# Fitting a nanobody to an endonuclease domain

How can one binding surface suit an acidic loop, a greasy helix and a scattering of arginines all at once? That is the problem posed by this site on an endonuclease domain-containing protein from Geodermatophilaceae. Our binder is a nanobody (VHH) of 113 residues. Every structure here is a computed model, and every verdict on binding is a prediction, not a measurement.

Target sequence: MRLLLHRSDLPTPTAQHRVLDARGRFVAIVDFAWPERRIALEYDGRWHGEPGQFAKDRARLNRLTAAGWRVLFVTAEDMRDPALLLRRIAAALAW

Starting nanobody: DVQLQASGGGSVQAGGSLRLSCVASQNIPRFYAMGWYRQVPGSQRERVALITADGTKYAGSVEGRFTISRDNAKNSIYLQMNNLKPEDSAVYYCRALRRHDYWGQGTQVTVSS

The two are predicted to dock like this:
């Protein structure tokens, strides 16, 4: 993931970014971020796994969304088509 | 190093049409995305339309009335605006994305009742 983003012509993200809410309180650490756009990118090859883990992941997503962030999830399947993945990220950054 | 020049704005009565143009100083296939934004004084710029290699996307308020297109031979994108409403009045900016965000200078659209 990091090497793909680094080698791309996308704007450079911040790795392991600490997301704060409007009051400066900690929300989460995300894998990659474009803070100016409030976009996070998360790699999770098993985010559709166990129901308990899915509920915890959903709760974390809700906190990020409440803080005004859009979160893109990247699966192992997405990595099979890196060009498509980069275009999807670019569309989110542009939108 | 990238310049975007927007044109085609003007004054029109409600129900009318305008076509905006944006010419880039570099070949437009180099960009991941290009699009149009608009801004009313005192507000933030809002998304209008986006074009990528995979297609187009529109803000809900303009869908069905506006069409974004590209012409690679002219290094241009366009925004065809039909059935214009007074709430469409704004400065319209074109944008291109690659390593950096590139913005044009804007063109004024004024729609009167």
């Amino acid at each position: 993931m990091r090497l793909l983003l680094h080698r791309s012509d996308l704007p450079t993200p911040t790795a392991q970014h600490r997301v704060l809410d409007a009051r400066g309180r900690f929300v989460a650490i995300v894998d990659f971020a474009w803070p100016e756009r409030r976009i996070a990118l998360e790699y999770d090859g098993r985010w559709h796994g166990e129901p308990g883990q899915f509920a915890k992941d959903r709760a974390r997503l809700n906190r990020l969304t409440a803080a005004g962030w859009r979160v893109l999830f990247v699966t192992a399947e997405d990595m099979r088509d890196p060009a498509l993945l980069l275009r999807r990220i670019a569309a989110a950054l542009a939108w | 190093d990238v310049q975007l020049q927007a044109s085609g704005g003007g004054s029109v009565q409600a129900g009318g049409s305008l076509r905006l143009s944006c010419v880039a100083s570099q070949n437009i296939p180099r960009f991941y995305a290009m699009g149009w934004y608009r801004q009313v004084p005192g507000s933030q710029r809002e998304r209008v339309a986006l074009i990528t290699a995979d297609g187009t996307k529109y803000a809900g308020s303009v869908e069905g009335r506006f069409t974004i297109s590209r012409d690679n031979a002219k290094n241009s994108i366009y925004l065809q605006m039909n059935n214009l409403k007074p709430e469409d009045s704004a400065v319209y900016y074109c944008r291109a994305l690659r390593r950096h965000d590139y913005w044009g200078q804007g063109t004024q659209v004024t729609v009167s009742s």

Numbering runs sequentially along each chain and follows no antibody scheme. The target offers a loop from S8 to T12, containing acidic D9, and a helix bearing R87, R88, A90, A91, L93 and A94. Its chain ends at W95, with R37 and R70 nearby. Each mutant is made from the baseline, the best design so far, and compared with it.

## 1. F31→L and D101→W

What happens with a smaller side chain in CDR1 and a large aromatic one in CDR3?

Result: The mutant is a better predicted binder and becomes the baseline. D101 forms a salt bridge with the target's R37, whereas W101 packs against the target's P11, R37 and L93. Covering this partly nonpolar patch may be worth more than pairing charges. Neither residue at 31 makes steady contact, though its contribution cannot be excluded.

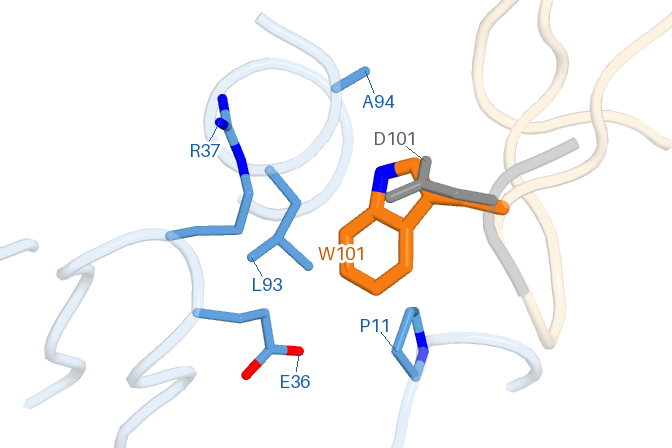
D101→W near the target's P11, R37 and L93, with the old side chain gray, the new one orange and target residues blue. Here and below, any dashes link polar atoms that lie close in one sampled model; the description keeps to bonds found in a majority of the models.

## 2. Y32→E and R98→L

How does an acid in CDR1 fare alongside a leucine in CDR3?

Result: The mutant is predicted to bind far worse and is discarded. In the baseline, Y32 rests on the target's D9, L10 and A90, while R98 forms a salt bridge with D9. The mutant has no reliable pose, but adding negative charge and removing positive charge beside an aspartate plausibly hurts.

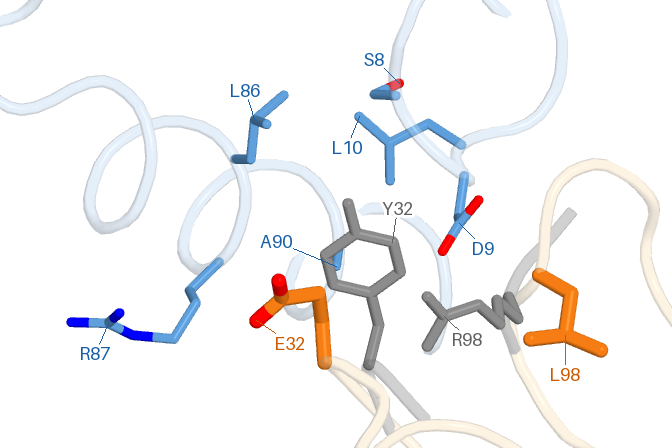
Y32→E and R98→L near the target's D9, L10 and A90.

## 3. L97→V and R99→F

What about valine and phenylalanine in CDR3?

Result: The pair is predicted to be harmful, and the baseline stands. L97 lies against the target's P11, A90 and A94. R99 pairs with the target's D9 through both a backbone hydrogen bond and a salt bridge. Valine has less reach and phenylalanine has no charge, but without a trustworthy pose either explanation is tentative.

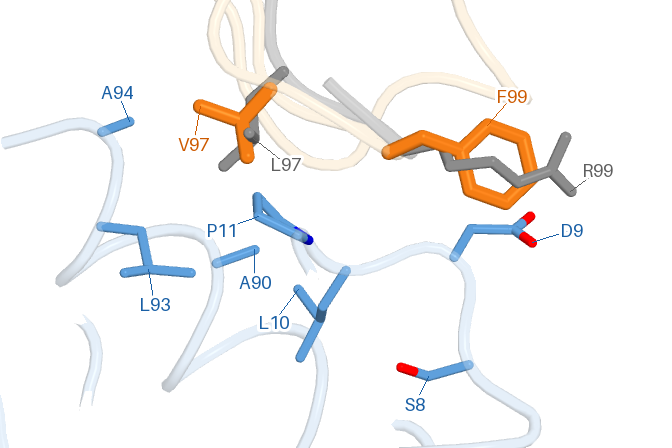
L97→V and R99→F near the target's D9, P11, A90 and A94.

## 4. D54→Y and L97→F

How do aromatic rings fare at these CDR2 and CDR3 positions?

Result: This is a poorer predicted binder, so neither mutation is kept. Tyrosine gives up the salt bridge from D54 to the target's R87, and phenylalanine may fit awkwardly where L97 meets the target's helix. The model cannot place the mutant with confidence.

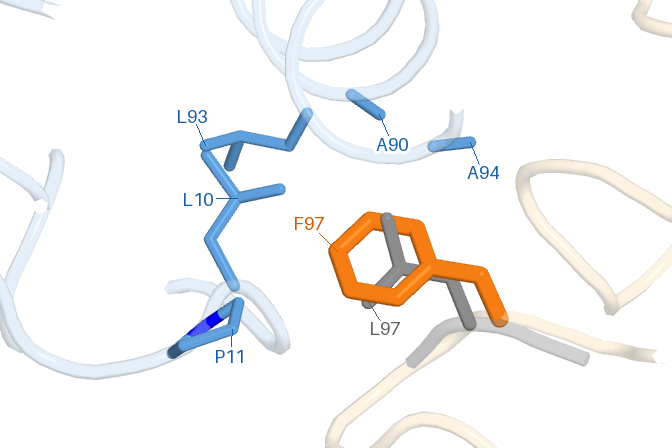
L97→F near the target's P11, A90 and A94.

## 5. R99→K

Does it matter which basic residue occupies this CDR3 position?

Result: The swap is predicted to be harmless, with no real gain, so R99 stays. Lysine loses the salt bridge to the target's D9 but keeps the backbone hydrogen bond. It also packs on D9 and hydrogen-bonds to the target backbone at S8 and L10. That salt bridge therefore seems replaceable.

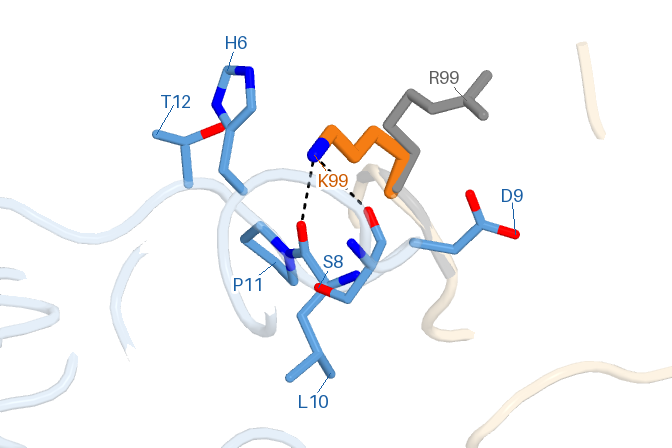
R99→K near the target's S8, D9 and L10.

## 6. Y58→W and R99→I

What follows from tryptophan in CDR2 and isoleucine in CDR3?

Result: The mutant is predicted to bind worse and is set aside. Y58 only grazes the target's W95, while R99 is closely engaged with the target's D9. No dependable pose emerges. Isoleucine is the likelier culprit, since it offers the loop neither charge nor side-chain hydrogen bonds.

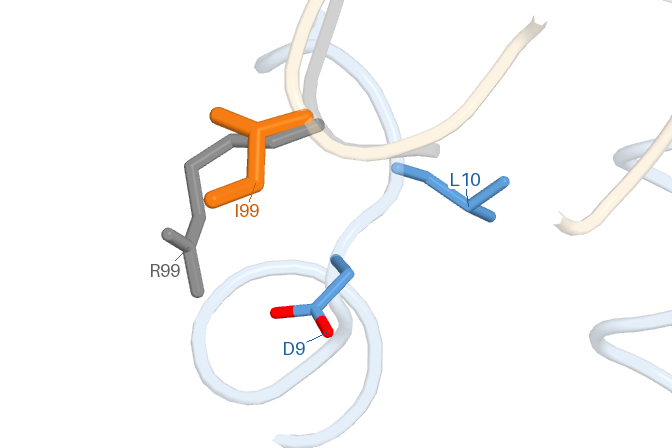
R99→I near the target's D9 and L10.

## 7. L50→V and A53→P

What do valine and proline do in CDR2?

Result: They are predicted to be harmful together, and both are dropped. V50 touches the target's A94 and W95, as L50 does, and P53 leans on the target's R87 more than alanine does. Elsewhere, the binder's L97 loses the target's A94, and the binder's R47 approaches the like-charged target R70. The binder may sit slightly differently.

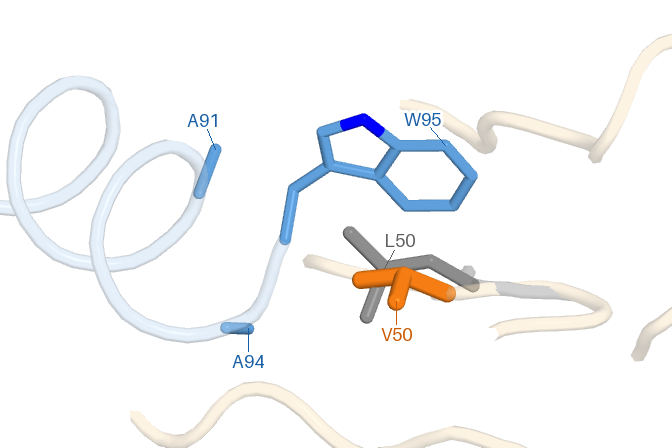
L50→V near the target's A91, A94 and W95.

## 8. L97→Y and R98→Q

How does CDR3 respond to tyrosine and glutamine side by side?

Result: The mutant is a poorer predicted binder, leaving the baseline unchanged. Its pose is too uncertain to interpret. Tyrosine brings bulk and a hydroxyl to leucine's nonpolar seat among the target's P11, A90 and A94, while glutamine cannot form arginine's salt bridge with the target's D9. Either could matter.

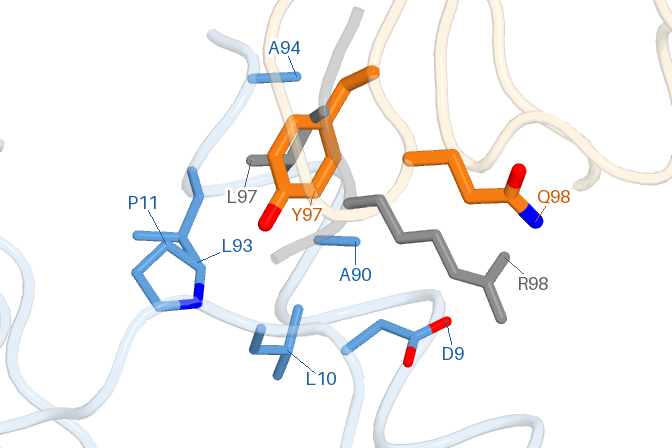
L97→Y and R98→Q near the target's D9, P11, A90 and A94.

## 9. R98→K and R99→L

What if these neighboring CDR3 arginines become lysine and leucine?

Result: The mutant is predicted to bind worse and is not kept. K98 still packs on the target's D9, and L99 retains the backbone hydrogen bond to it, but neither forms the salt bridge its arginine did. Backbone pairing alone is apparently not enough at 99.

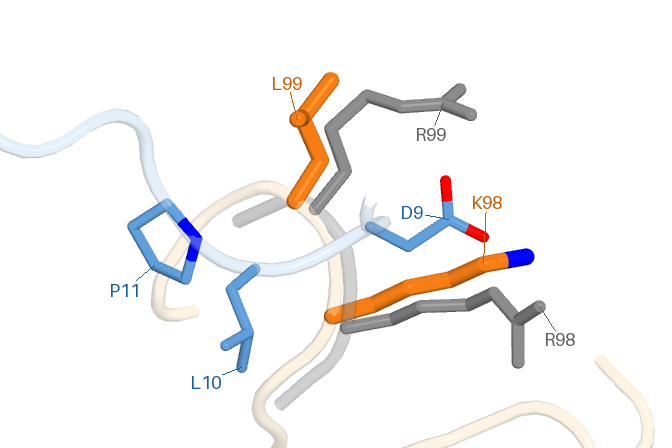
R98→K and R99→L near the target's D9, L10 and P11.

## 10. K57→W and W101→L

What comes of adding a tryptophan to CDR2 and removing one from CDR3?

Result: The pair is predicted to be neutral, so the baseline stays. W57 packs on the target's W95 as lysine does. L101 keeps contact with the target's R37 but loses P11 and L93. Meanwhile the binder's R95 gains hydrogen bonds to the target backbone at A94 and W95, which may offset the loss.

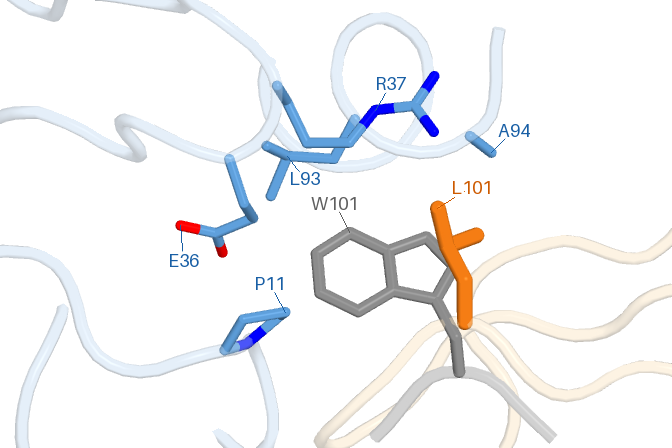
W101→L near the target's P11, R37 and L93.

## 11. T52→E and R98→D

What is the effect of placing acids in CDR2 and CDR3?

Result: This is a much poorer predicted binder and is discarded. T52 barely reaches the target's A91, but R98→D replaces a partner of the target's D9 with a like charge. Repulsion is a reasonable inference, although no convincing pose is available to show it.

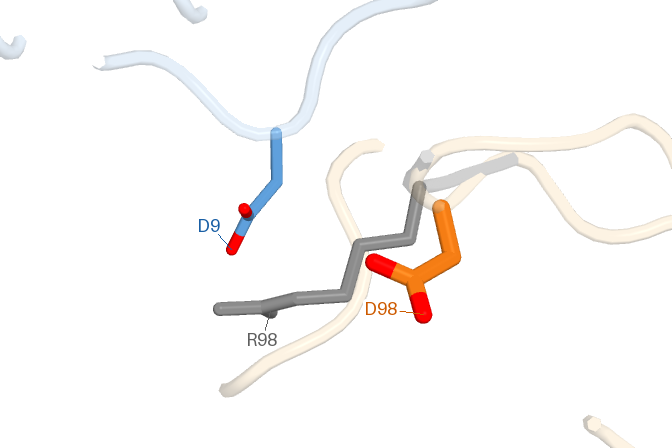
R98→D near the target's D9.

## 12. W101→Y

Does the choice of aromatic ring matter here in CDR3?

Result: Tyrosine is predicted to be helpful and enters the baseline. It gives up tryptophan's contact with the target's P11, still packs on L93, and adds hydrogen bonds to R37 and the L93 backbone. The binder's R95 and R99 also gain hydrogen bonds, to the target's A94 backbone and T12 respectively. This lone mutation suggests that the patch rewards a ring with a polar tip.

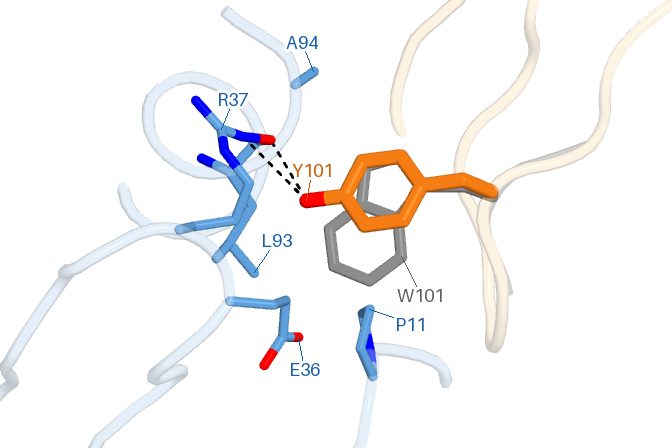
W101→Y near the target's P11, R37 and L93.

## 13. Y32→N and R99→K

How does asparagine in CDR1 combine with lysine in CDR3?

Result: The mutant is predicted to bind better, and both mutations carry forward. N32 keeps tyrosine's packing on the target's L10 and A90, and trades packing on D9 for a hydrogen bond to its backbone. K99 preserves arginine's bonds to the target backbone from S8 to L10, though not the bond to T12. Lysine alone was neutral on an earlier baseline, which points tentatively to asparagine.

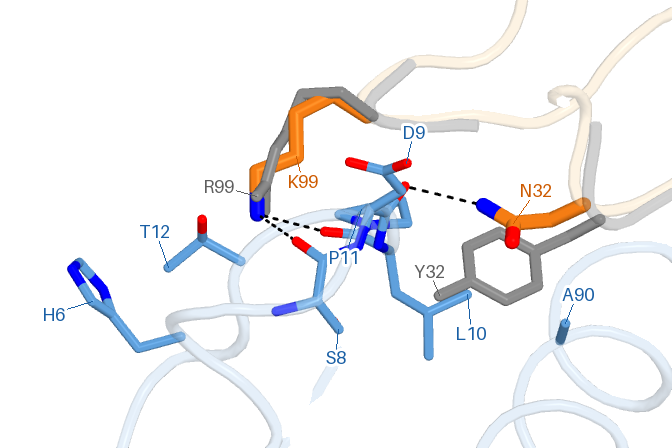
Y32→N and R99→K near the target's S8, D9, L10 and A90.

## 14. D54→I and R98→K

What happens with isoleucine in CDR2 and another lysine in CDR3?

Result: This is a better predicted binder and becomes the baseline. D54 loses its salt bridge with the target's R87, but I54 spreads across R87, R88 and A91, and the binder's A53 now packs on R87 too. K98 rests on the target's D9 without arginine's salt bridge. Arginines have nonpolar stems, so broader packing may explain the gain, though the mutations are not separated.

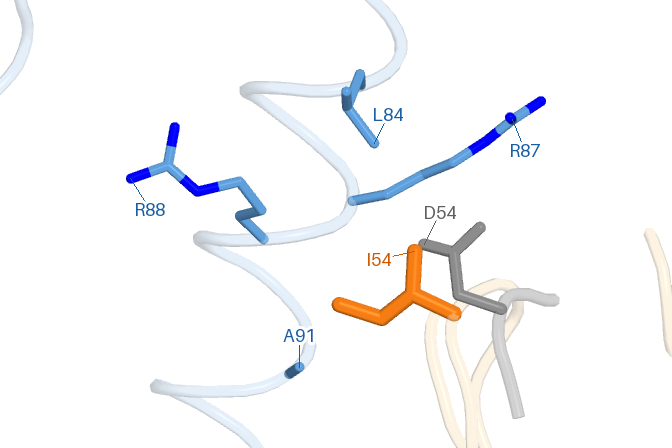
D54→I near the target's R87, R88 and A91.

## 15. K98→R and Y101→D

What if these CDR3 positions return to their starting residues?

Result: The reversal is predicted to be harmful and is not kept. Salt bridges return, from R98 to the target's D9 and from D101 to the target's R37. However, tyrosine's packing and hydrogen bonds disappear, the binder's N32 loses the target's L10, and L97 loses the target's A90. Charge pairs seem a poor exchange for close fit.

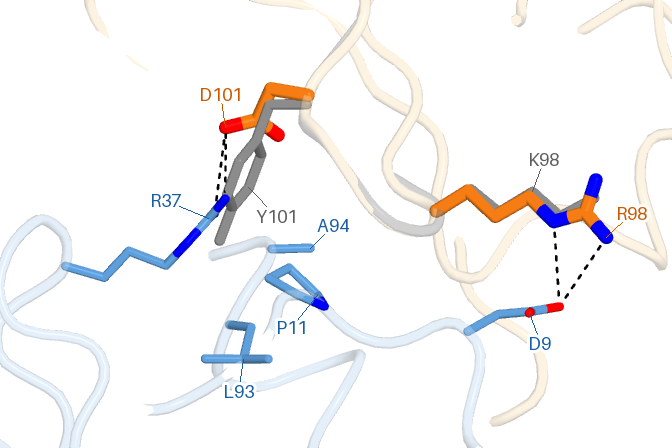
K98→R and Y101→D near the target's D9, R37 and L93.

## 16. N32→R and R95→S

What follows from adding an arginine to CDR1 and removing one from CDR3?

Result: The mutant is predicted to bind worse, so the baseline holds. R32 trades asparagine's backbone hydrogen bond for a salt bridge with the target's D9, but comes close to the positive target R87. S95 makes no steady contact, forfeiting arginine's hydrogen bond to the target's A94 backbone. The binder's Y101 also loses its hydrogen bond to the target's R37. Any of these could contribute.

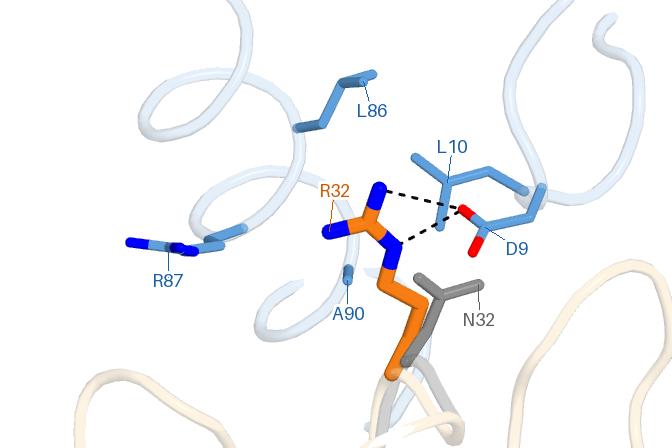
N32→R near the target's D9, L10, R87 and A90.

## 17. L97→N and K98→L

How do asparagine and leucine fare as CDR3 neighbors?

Result: The mutant is predicted to bind much worse and is dropped, with no reliable pose to inspect. A polar amide replaces the leucine covering the target's P11, A90, L93 and A94, and a hydrocarbon replaces the lysine beside the target's D9. Both look chemically mismatched.

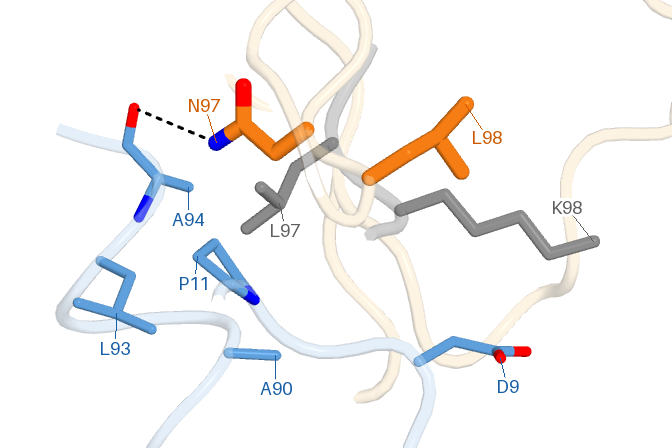
L97→N and K98→L near the target's D9, P11, A90 and L93.

## 18. N32→G and Y58→M

What do glycine in CDR1 and methionine in CDR2 bring?

Result: This is a poorer predicted binder, and the baseline remains. G32 loses asparagine's hydrogen bond to the target's D9 backbone and its packing on L10 and A90. M58 merely brushes the target's W95, as tyrosine does, so the missing side chain at 32 is the likelier cause.

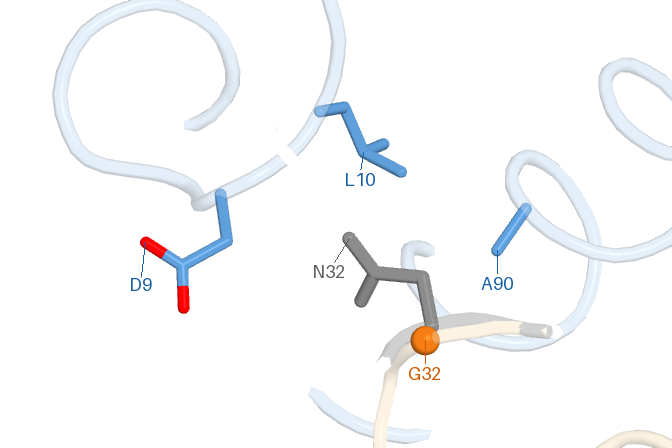
N32→G near the target's D9, L10 and A90.

## The resulting design

The best design is mutant 14, carrying F31→L, Y32→N, D54→I, R98→K, R99→K and D101→Y. It is predicted to bind far better than the starting nanobody, with moderate confidence in the modelled interface.

Final sequence: DVQLQASGGGSVQAGGSLRLSCVASQNIPRLNAMGWYRQVPGSQRERVALITAIGTKYAGSVEGRFTISRDNAKNSIYLQMNNLKPEDSAVYYCRALKKHYYWGQGTQVTVSS

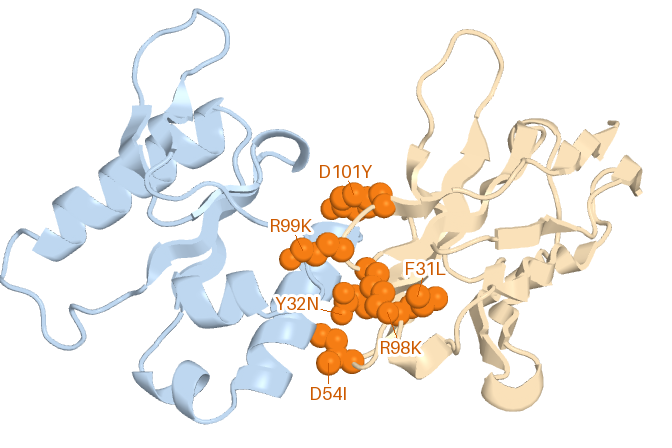
The final complex, with the target pale blue, the binder pale orange and side chains that differ from the start shown as orange spheres.

## What this target wants from a binder

Along the target's S8 to T12 loop, the predictions favor backbone hydrogen bonds and nearby positive charge. Lysines serve at binder positions 98 and 99, even without salt bridges, and asparagine at 32 links the loop to the helix.

On the target's helix, they favor aliphatic packing: binder L97 against A90, L93 and A94, and binder I54 across R87, R88 and A91. At binder position 101, they favor tyrosine, which both packs and hydrogen-bonds with the target's R37 and L93. The binder's Y37, R47, L50, K57 and R95 hold the target's end at A94 and W95.

The predictions discourage acids near the target's D9, uncharged residues at binder positions 98 and 99, replacing L97, and glycine or arginine at 32. These warnings come from paired mutations, so individual blame is uncertain. Overall, the models favor close packing and well-placed hydrogen bonds over simply adding salt bridges.